# Side-chain choices in a minibinder for a bacterial acetyltransferase

The target is a bacterial acetyltransferase: MLQLVVPSEQYLPSYAAALRRGWSPNNERGAAAALEELAQIETDPAAFVASLDDMDGRGAPVKMPDGSMVPRLPGFRRWMWDGEVVGSIGFRWKRGTVELPPYCLGHIGYSVAPWMRRRGHATSALLSMLDEARRLGLPYVEITADVDNLPSQKVILAAGGALHERFDKPPQFGGKPCLRFRIALAS

The starting design is a 65-residue minibinder: SEEDKAAEKQNREDVKQIAFIIKVIEEYREAGLLDDELEGLLLASIARLIKRIIRNIIGIIRRNQ

Predicted complex (target, then binder):
Amino acid sequence: MLQLVVPSEQYLPSYAAALRRGWSPNNERGAAAALEELAQIETDPAAFVASLDDMDGRGAPVKMPDGSMVPRLPGFRRWMWDGEVVGSIGFRWKRGTVELPPYCLGHIGYSVAPWMRRRGHATSALLSMLDEARRLGLPYVEITADVDNLPSQKVILAAGGALHERFDKPPQFGGKPCLRFRIALAS
Amino acid sequence: SEEDKAAEKQNREDVKQIAFIIKVIEEYREAGLLDDELEGLLLASIARLIKRIIRNIIGIIRRNQ
């Protein structure tokens, strides 16, 4: 049974193993991000884990796919656990508003290890993360999926999301066409 | 009333949203990308929007009786 766990050194060997097998928690930067995380884990595993829960947004700036750096938003990550780490899901927002800066594509992003896909993990993780988002008092959350990423679109729709708009990603992401979904948290 | 104005604004936005979803359905169908599961999910989204439109209309009618 899939559970969202708070990142910790207990789960870190399984997380690192997934990275070494070719999974990346970063959909936009892919393998480069996975290699950077492996290096951080090797350097200081406790600091790496601690950095994944940044509720004040005081961590290091975030590297964009074009190499530019943007401010970190308040946020946190959870690991998808099913006897091993099978994925990651993250949440970020700006306190006091549902609005996101242009460089942030959505409140929620997730990635399931390729060998664990099509088992309902993304949907289960998304539903659990929505419960956490409700406790933060947000009226809705936004999630972006590429126009050609039909599996992700199905996950978001199955979780109660509604297709909100089509847009091209900002230049930092190369301008790829994508869809913005909204999931209402209060009715 | 302000409540009626907000409901009417939401309905106009929801109607636009329904039109957008229908366009996406048509585009996916033409491209051969629209399977039964995706179609059902997109139609469910439309149904939720229609439901909200109807609820807002009923609310306006009741507040003006």
């Amino acid at each position: 049974m899939l559970q969202l766990v708070v990142p910790s050194e207990q789960y870190l060997p399984s997380y690192a193993a997934a990275l070494r097998r070719g999974w990346s928690p970063n959909n936009e930067r892919g393998a480069a991000a996975a290699l950077e995380e492996l290096a951080q884990i090797e350097t200081d595993p406790a600091a790496f884990v601690a950095s994944l829960d940044d509720m004040d947004g005081r961590g290091a700036p975030v590297k964009m796919p074009d190499g530019s750096m943007v401010p970190r938003l308040p946020g946190f990550r959870r690991w998808m656990w099913d006897g091993e780490v099978v994925g990651s899901i993250g949440f970020r927002w700006k306190r006091g508003t549902v609005e996101l800066p242009p460089y942030c594509l959505g409140h929620i992003g997730y990635s399931v290890a390729p060998w664990m896909r099509r088992r309902g993990h993304a949907t289960s993780a998304l539903l659990s993360m929505l419960d956490e988002a409700r406790r933060l008092g947000l009226p809705y959350v936004e999630i972006t999926a590429d126009v050609d990423n039909l599996p992700s679109q199905k996950v978001i729709l199955a979780a109660g999301g509604a297709l909100h708009e089509r847009f091209d990603k900002p230049p930092q992401f190369g301008g790829k066409p994508c869809l913005r979904f909204r999931i209402a948290l209060a009715s | 009333s302000e409540e009626d104005k907000a409901a009417e604004k939401q309905n106009r936005e929801d109607v636009k949203q329904i039109a957008f979803i229908i366009k996406v359905i048509e585009e996916y169908r033409e491209a051969g990308l629209l399977d039964d599961e995706l179609e059902g999910l997109l139609l469910a989204s439309i149904a939720r929007l229609i439901k909200r439109i109807i609820r807002n209309i009923i609310g306006i009618i009741r507040r003006n009786q």

The target site combines a helix carrying L150, Q153, K154, L157 and A158, a turn at G160 and G161, and a strand from A162 to R166. The binder covers it with two helices joined by a loop, which includes its L33 and D35.

All structures and outcomes here come from computational prediction rather than laboratory measurement. Each variant is built on and compared with the template, meaning the best design so far, and every change is in the binder.

## F20→L, Y28→Q and L42→F

In the first helix, F20 lies along the target strand from L163 to R166, while Y28 touches target L150 and hydrogen-bonds to Q153 and the V147 backbone. In the second, L42 meets target L157. What happens when F20→L and Y28→Q remove rings and L42→F adds one?

The modelled interface improves, and this variant becomes the template. L20 covers less of the strand, Q28 keeps the hydrogen bonds, and F42 reaches target F181 as well as L157. Fuller hydrophobic packing at 42 may outweigh the losses, though this variant alone cannot apportion credit.

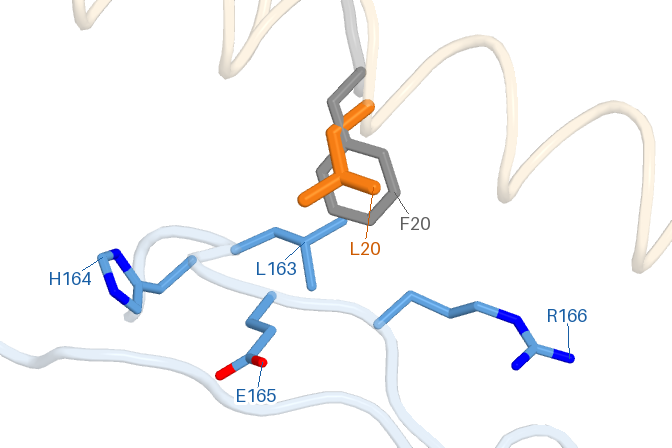
F20→L beside target L163 to R166, with the old side chain gray, the new one orange and target residues blue. The close-ups each come from a single predicted structure, whose polar contacts are dashed; the text goes by what most predictions agree on, which may be fewer bonds.

## Q17→F and L38→F

Q17, in the first helix, rests on target L163, and L38, in the second, on target L150, Q153 and K154. How does phenylalanine fare at both positions?

The pair is predicted to impair binding severely. No reliable bound arrangement emerges, so crowding by the rings is only a guess.

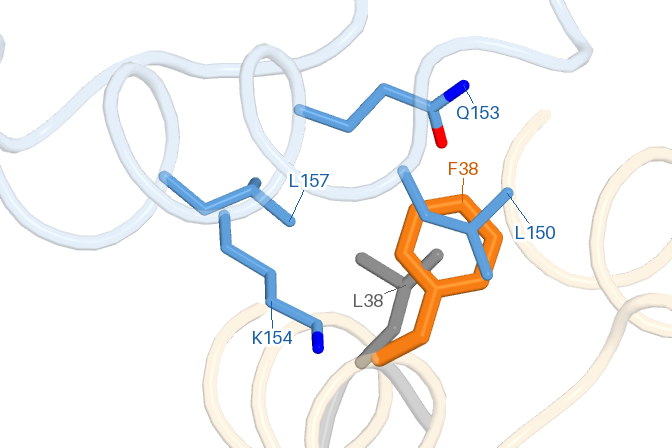
L38→F overlaid on the template's pose, near target L150, Q153, K154 and L157.

## Q17→S and R62→K

Q17→S shortens the side chain touching target L163, while R62→K keeps a positive charge at a position with no lasting target contact. What follows?

The modelled interface deteriorates sharply, leaving the binder's placement uncertain. Lost contact with target L163 is the likelier cause in this template, but the changes are not separated.

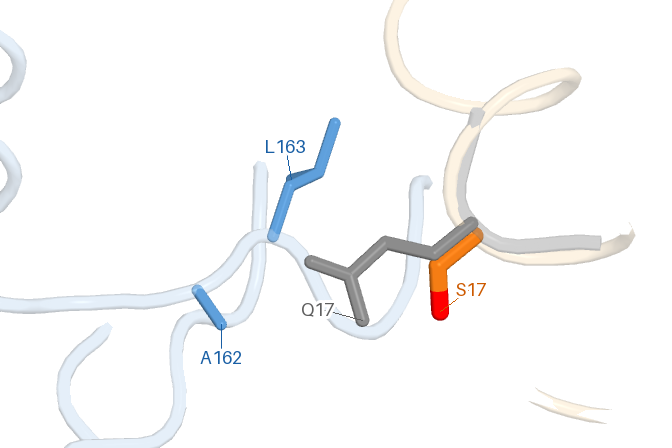
Q17→S overlaid on the template's pose, beside target A162 and L163.

## Q17→M, I21→V and Q28→M

Binder Q17 and I21 both touch target L163, and Q28 hydrogen-bonds to target V147 and Q153. What comes of methionine at 17 and 28, with valine at 21?

Predicted binding is greatly impaired, and the binder has no dependable position. Methionine cannot reproduce glutamine's hydrogen bonds and valine has less reach than isoleucine, so several losses may add up.

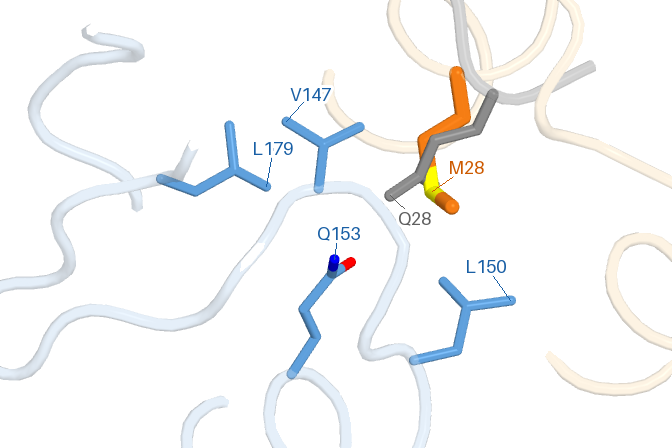
Q28→M among target V147, L150, Q153 and L179.

## Q28→F and D35→N

Q28→F replaces the same hydrogen-bonding glutamine with a ring, and D35→N neutralizes a loop residue that forms a salt bridge with target K154. How does the interface respond?

It deteriorates badly in the model, with no trustworthy contacts to inspect. Giving up hydrogen bonds and a charge pair together is a plausible reason.

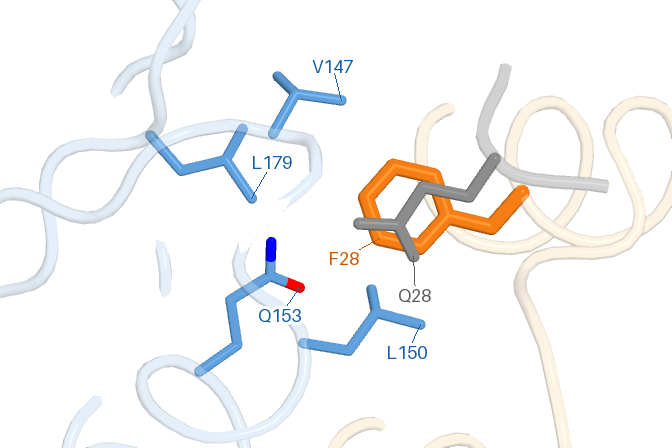
Q28→F among target V147, L150, Q153 and L179.

## L20→F and Q28→Y

L20 touches target L163 and E165, and Q28 bonds to target V147 and Q153. What if both revert to their starting aromatics while F42 stays?

This is predicted to improve binding, and the variant becomes the template. F20 again spans target L163 to R166, and Y28 adds packing against target L150 and Q153 to its hydrogen bonds. Broader coverage probably explains the gain. F42, now against target L157 and L163, is the only remaining difference from the start.

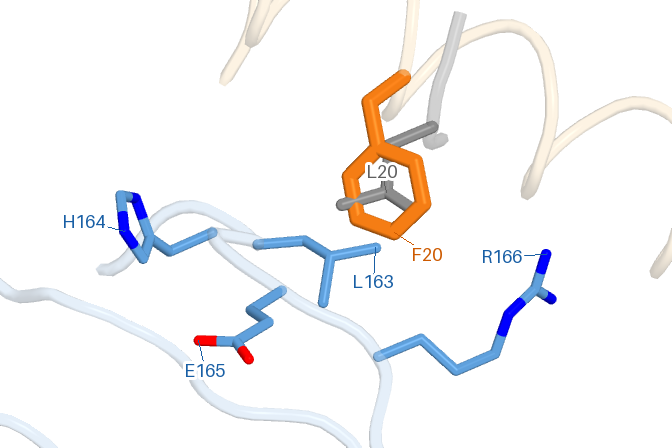
L20→F along target L163, H164, E165 and R166.

## Q17→I, E37→W and L41→E

Q17 now hydrogen-bonds to the backbone of target L163. In the second helix, E37 pairs with target K154, and L41 lies against target K154, L157 and A158. What do isoleucine, tryptophan and glutamate do in their respective places?

They impair predicted binding heavily, and the complex is left ill-defined. Likely costs include the lost salt bridge and a charge placed on a largely nonpolar patch.

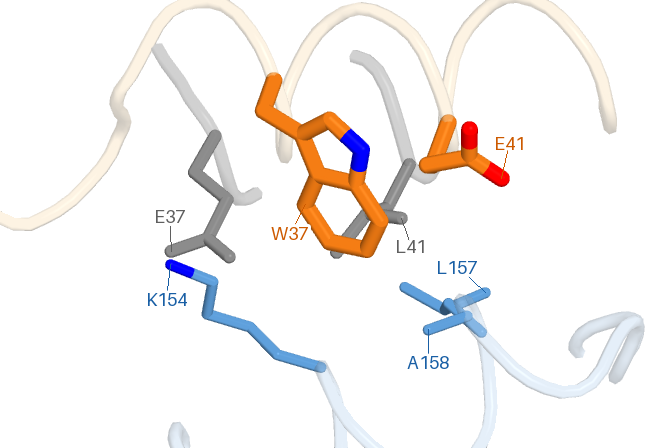
E37→W and L41→E facing target K154, L157 and A158.

## I21→V and L38→R

I21 only grazes target A162 and L163, while L38 leans on target K154. What is the effect of trimming the first to valine and making the second arginine?

The modelled interface deteriorates greatly, with no clear docking arrangement. Arginine would bring positive charge beside the target's lysine, suggesting repulsion, though I21→V may contribute.

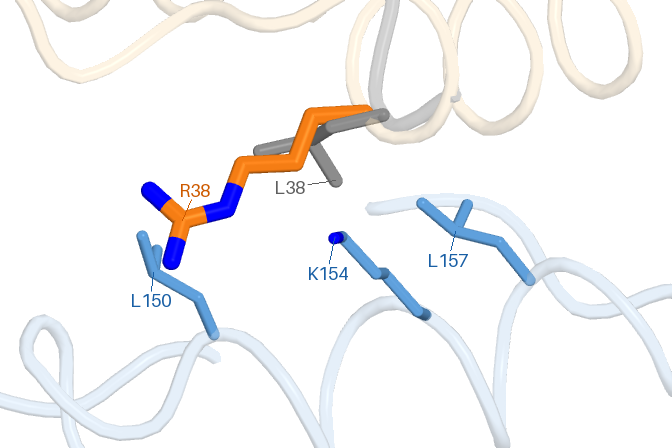
L38→R overlaid on the template's pose, near target L150, K154 and L157.

## E8→K and L33→R

E8→K reverses a charge with no regular target partner, and L33→R replaces a loop leucine resting on target L150. Does the added positive charge matter?

Predicted binding is essentially unchanged, and the template stays. K8 remains free of steady contact and R33 just brushes target V147 and L150, which suggests that the leucine's packing contributes little.

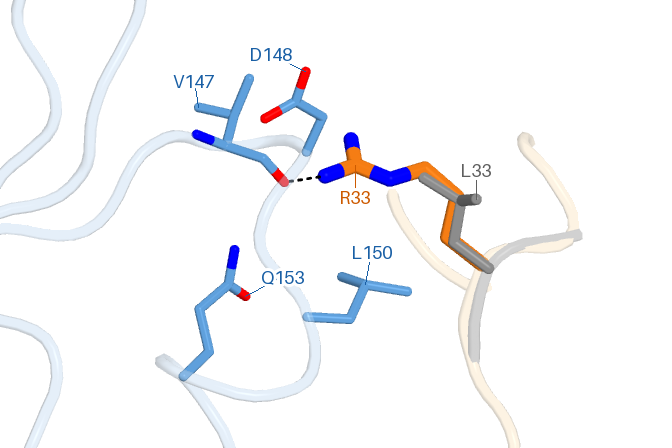
L33→R near target V147, D148, L150 and Q153.

## R12→K, F20→L and N64→H

Neither R12 nor N64 engages the target consistently, whereas F20 covers its strand. How do lysine at 12, leucine at 20 and histidine at 64 compare?

Together they are predicted to impair binding. L20 loses target H164 and R166, and binder Q17 lets go of target L163. Since K12 and H64 make no lasting contacts, the missing ring is the probable cause.

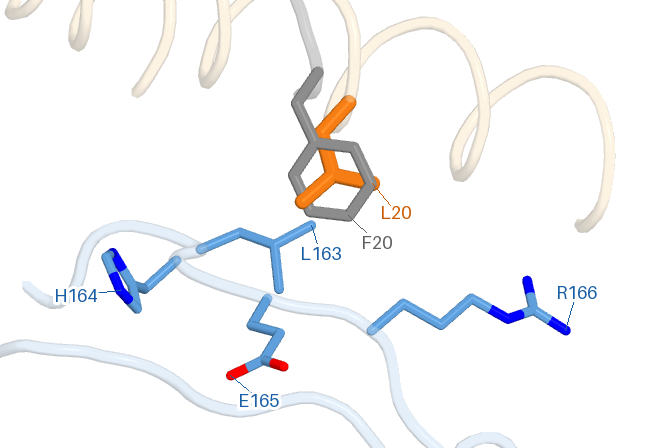
F20→L against target L163, H164, E165 and R166.

## F42→Y, R48→H and R52→M

F42 sits on target L157 and L163. Farther along its helix, R48 hydrogen-bonds to the target backbone at L157, G160 and G161, and R52 skims target A184. What happens with a hydroxyl on the ring and both arginines replaced?

The modelled interface deteriorates. Y42 keeps its packing, reaches target F181 and bonds to Q153, but H48 and M52 find no stable partners. Arginine suits the exposed carbonyls at a helix end, so losing R48 may outweigh those additions.

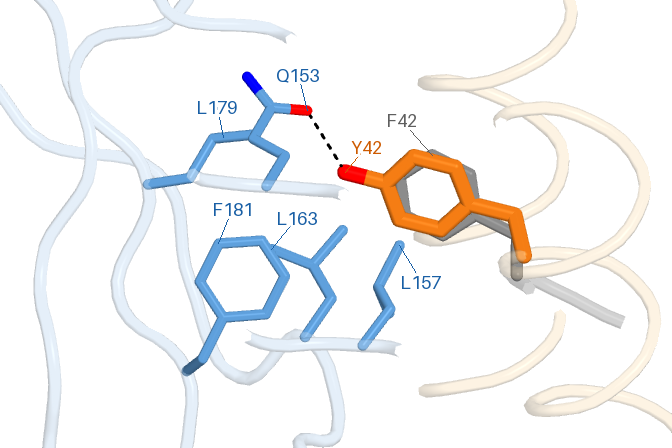
F42→Y among target Q153, L157, L163, L179 and F181.

## E27→V and L41→V

E27, in the first helix, forms a salt bridge with target R166, and L41 covers target K154, L157 and A158. What does valine at both positions do?

It is predicted to impair binding greatly, and the binder cannot be placed with confidence. Valine is uncharged, short and less suited to helices, any of which could matter.

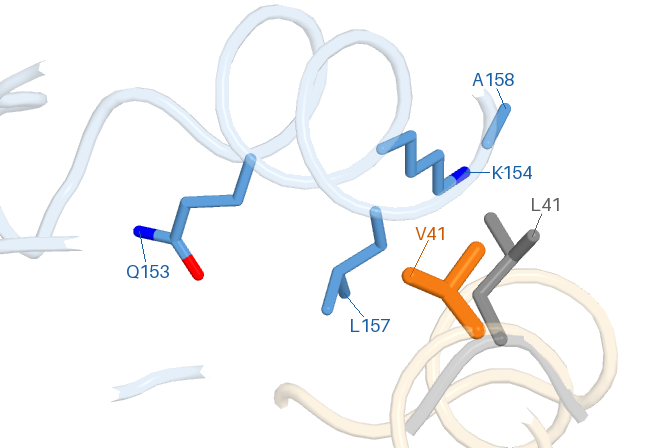
L41→V overlaid on the template's pose, near target Q153, K154, L157 and A158.

## L41→Y, F42→I and R52→V

L41 lies on the target helix, F42 spans target L157 and L163, and R52 lightly meets target A184. What if the ring shifts to 41 as tyrosine, with isoleucine at 42 and valine at 52?

Predicted binding is impaired. Y41 keeps leucine's partners, but I42 scarcely reaches target L157 and V52 has no persistent contact. A ring at 41 apparently does not make up for lost packing at 42.

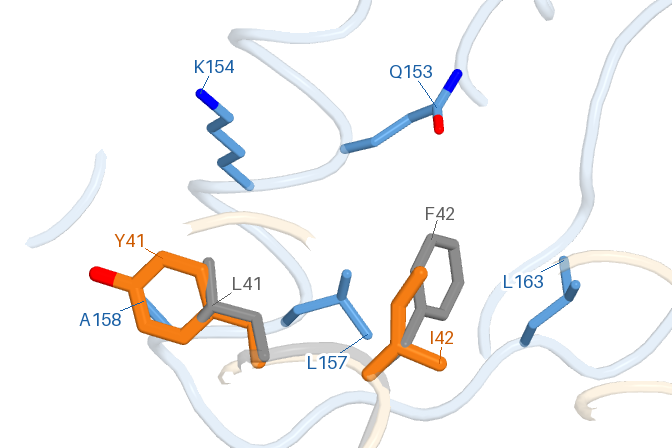
L41→Y and F42→I beside target Q153, K154, L157, A158 and L163.

## E37→R and F42→L

E37→R reverses a charge paired with target K154, and F42→L restores the starting residue where the ring meets target L157 and L163. Where does that leave the design?

Its modelled interface deteriorates sharply. R37 loses the salt bridge and merely grazes target A158, while L42 retains target L157 but not L163. Both losses plausibly contribute.

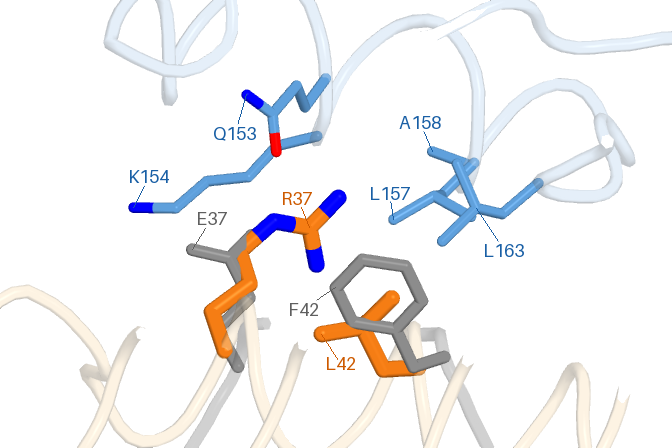
F42→L and E37→R near target Q153, K154, L157, A158 and L163.

## Q17→W, F20→V and L38→E

Q17 and F20 contact the target strand, and L38 meets target K154. What results from tryptophan at 17, valine at 20 and glutamate at 38?

Binding is predicted to be severely impaired, and no convincing complex forms in the model. Glutamate could in principle pair with lysine, but lost nonpolar packing at 20 and 38, or bulk at 17, may count for more.

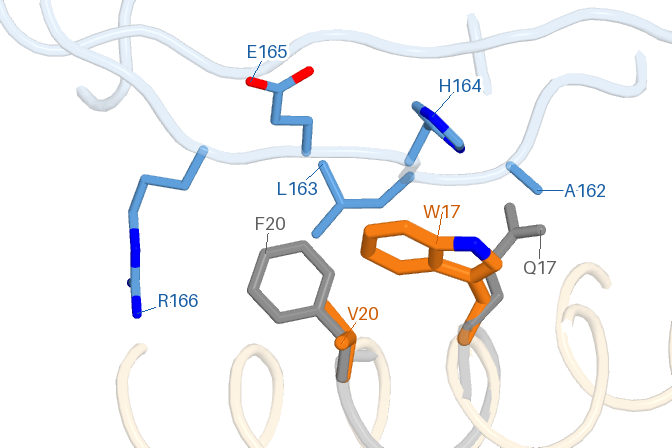
Q17→W and F20→V overlaid on the template's pose, along target A162 to R166.

## Y28→A and L38→P

Y28 engages target V147, L150 and Q153, and L38 touches target K154. How does the binder take to alanine at 28 and proline at 38?

The modelled interface deteriorates greatly, and the binder sits differently. A28 now meets target K154, while P38 has no regular partner. Alanine removes both ring and hydroxyl, and proline may distort the second helix.

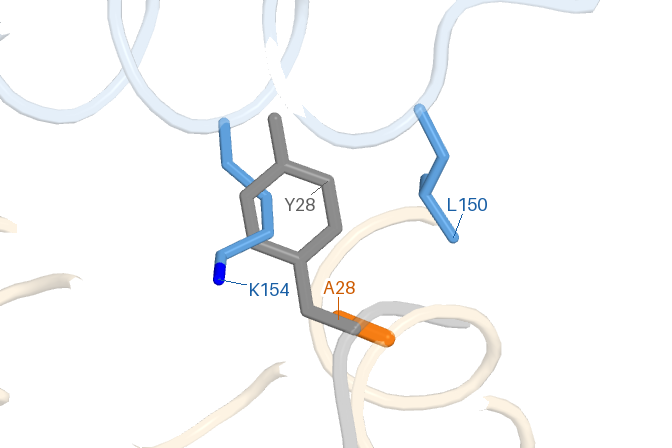
Y28→A near target L150 and K154, with the template overlaid on the variant's pose.

## Q17→S and Y28→Q

Q17 bonds to the backbone of target L163, and Y28 contacts target V147, L150 and Q153. What do serine and glutamine do here, with F20 present?

Predicted binding holds about level, and the template is kept. S17 makes no lasting contact, while Q28 retains the bond to target V147. New packing by binder L33 on target V147 and D148, and by L38 on target L150, may compensate. The earlier S17 variant also had Q28 but carried L20 and K62, so F20 may be what makes serine tolerable.

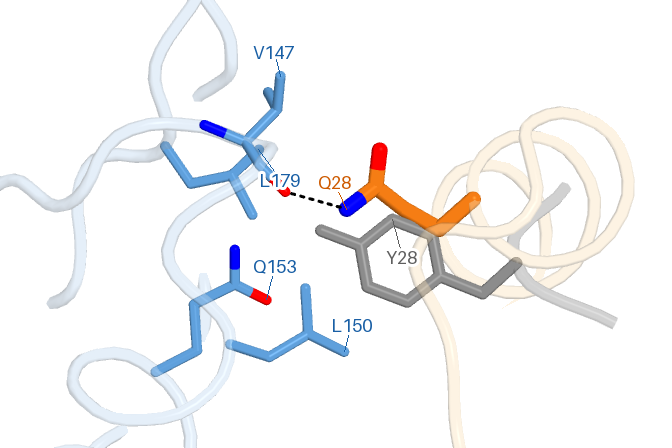
Y28→Q among target V147, L150, Q153 and L179.

## F20→L and I61→K

F20→L shrinks the side chain spanning target L163 to R166, and I61→K adds charge at a position with no steady target contact. What is their combined effect?

The modelled interface deteriorates. L20 again reaches only target L163 and E165, binder Q17 loses its hold on the strand, and K61 gains no partner. The repeated pattern, with different accompanying changes, points to the value of the ring.

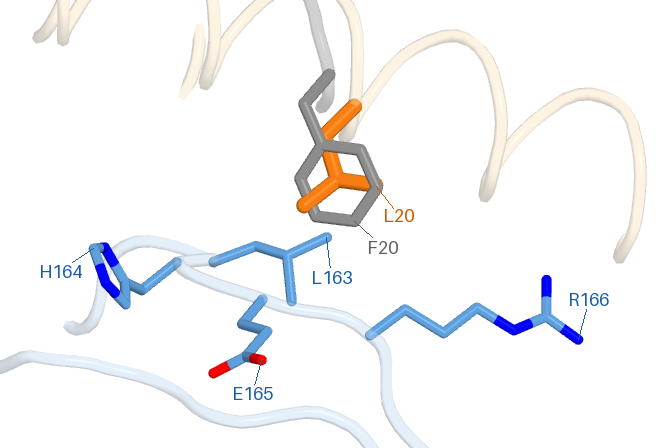
F20→L beside target L163, H164, E165 and R166.

## What this target wants from a binder

The best design overall is the template produced by L20→F and Q28→Y: SEEDKAAEKQNREDVKQIAFIIKVIEEYREAGLLDDELEGLFLASIARLIKRIIRNIIGIIRRNQ

It differs from the start only by L42→F, so that change accounts for its large improvement in predicted binding.

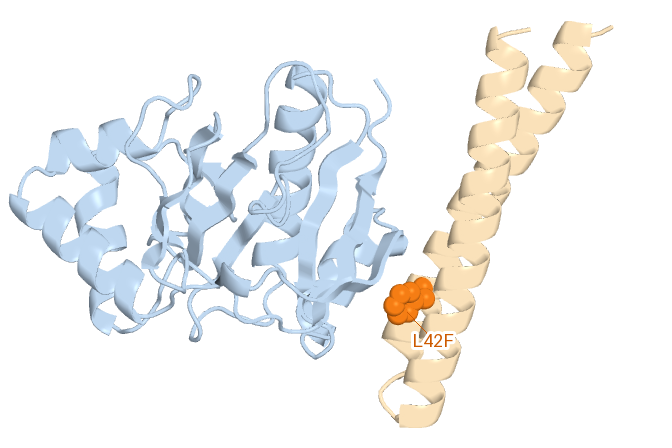
The whole final complex, with the target pale blue, the binder pale orange and the changed side chain, F42, as orange spheres.

The predictions favor phenylalanine at binder position 42, bridging target L157 and L163, and at 20, lying along the target strand. Position 28 appears to need a side chain that can hydrogen-bond to the backbone of target V147, as both tyrosine and glutamine do.

Evidence from combined changes also favors leucines at 38 and 41 against the target helix, acidic residues at 35 and 37 beside target K154, glutamate at 27 beside target R166, and arginine at 48 for the backbone at the helix end. Binder positions 8 and 33 look more tolerant, while serine at 17 seems to depend on its surroundings.

The predictions argue against smaller aliphatic residues at 20 and 42, charges at 38 and 41, proline in the second helix, and nonpolar replacements at 17 and 28.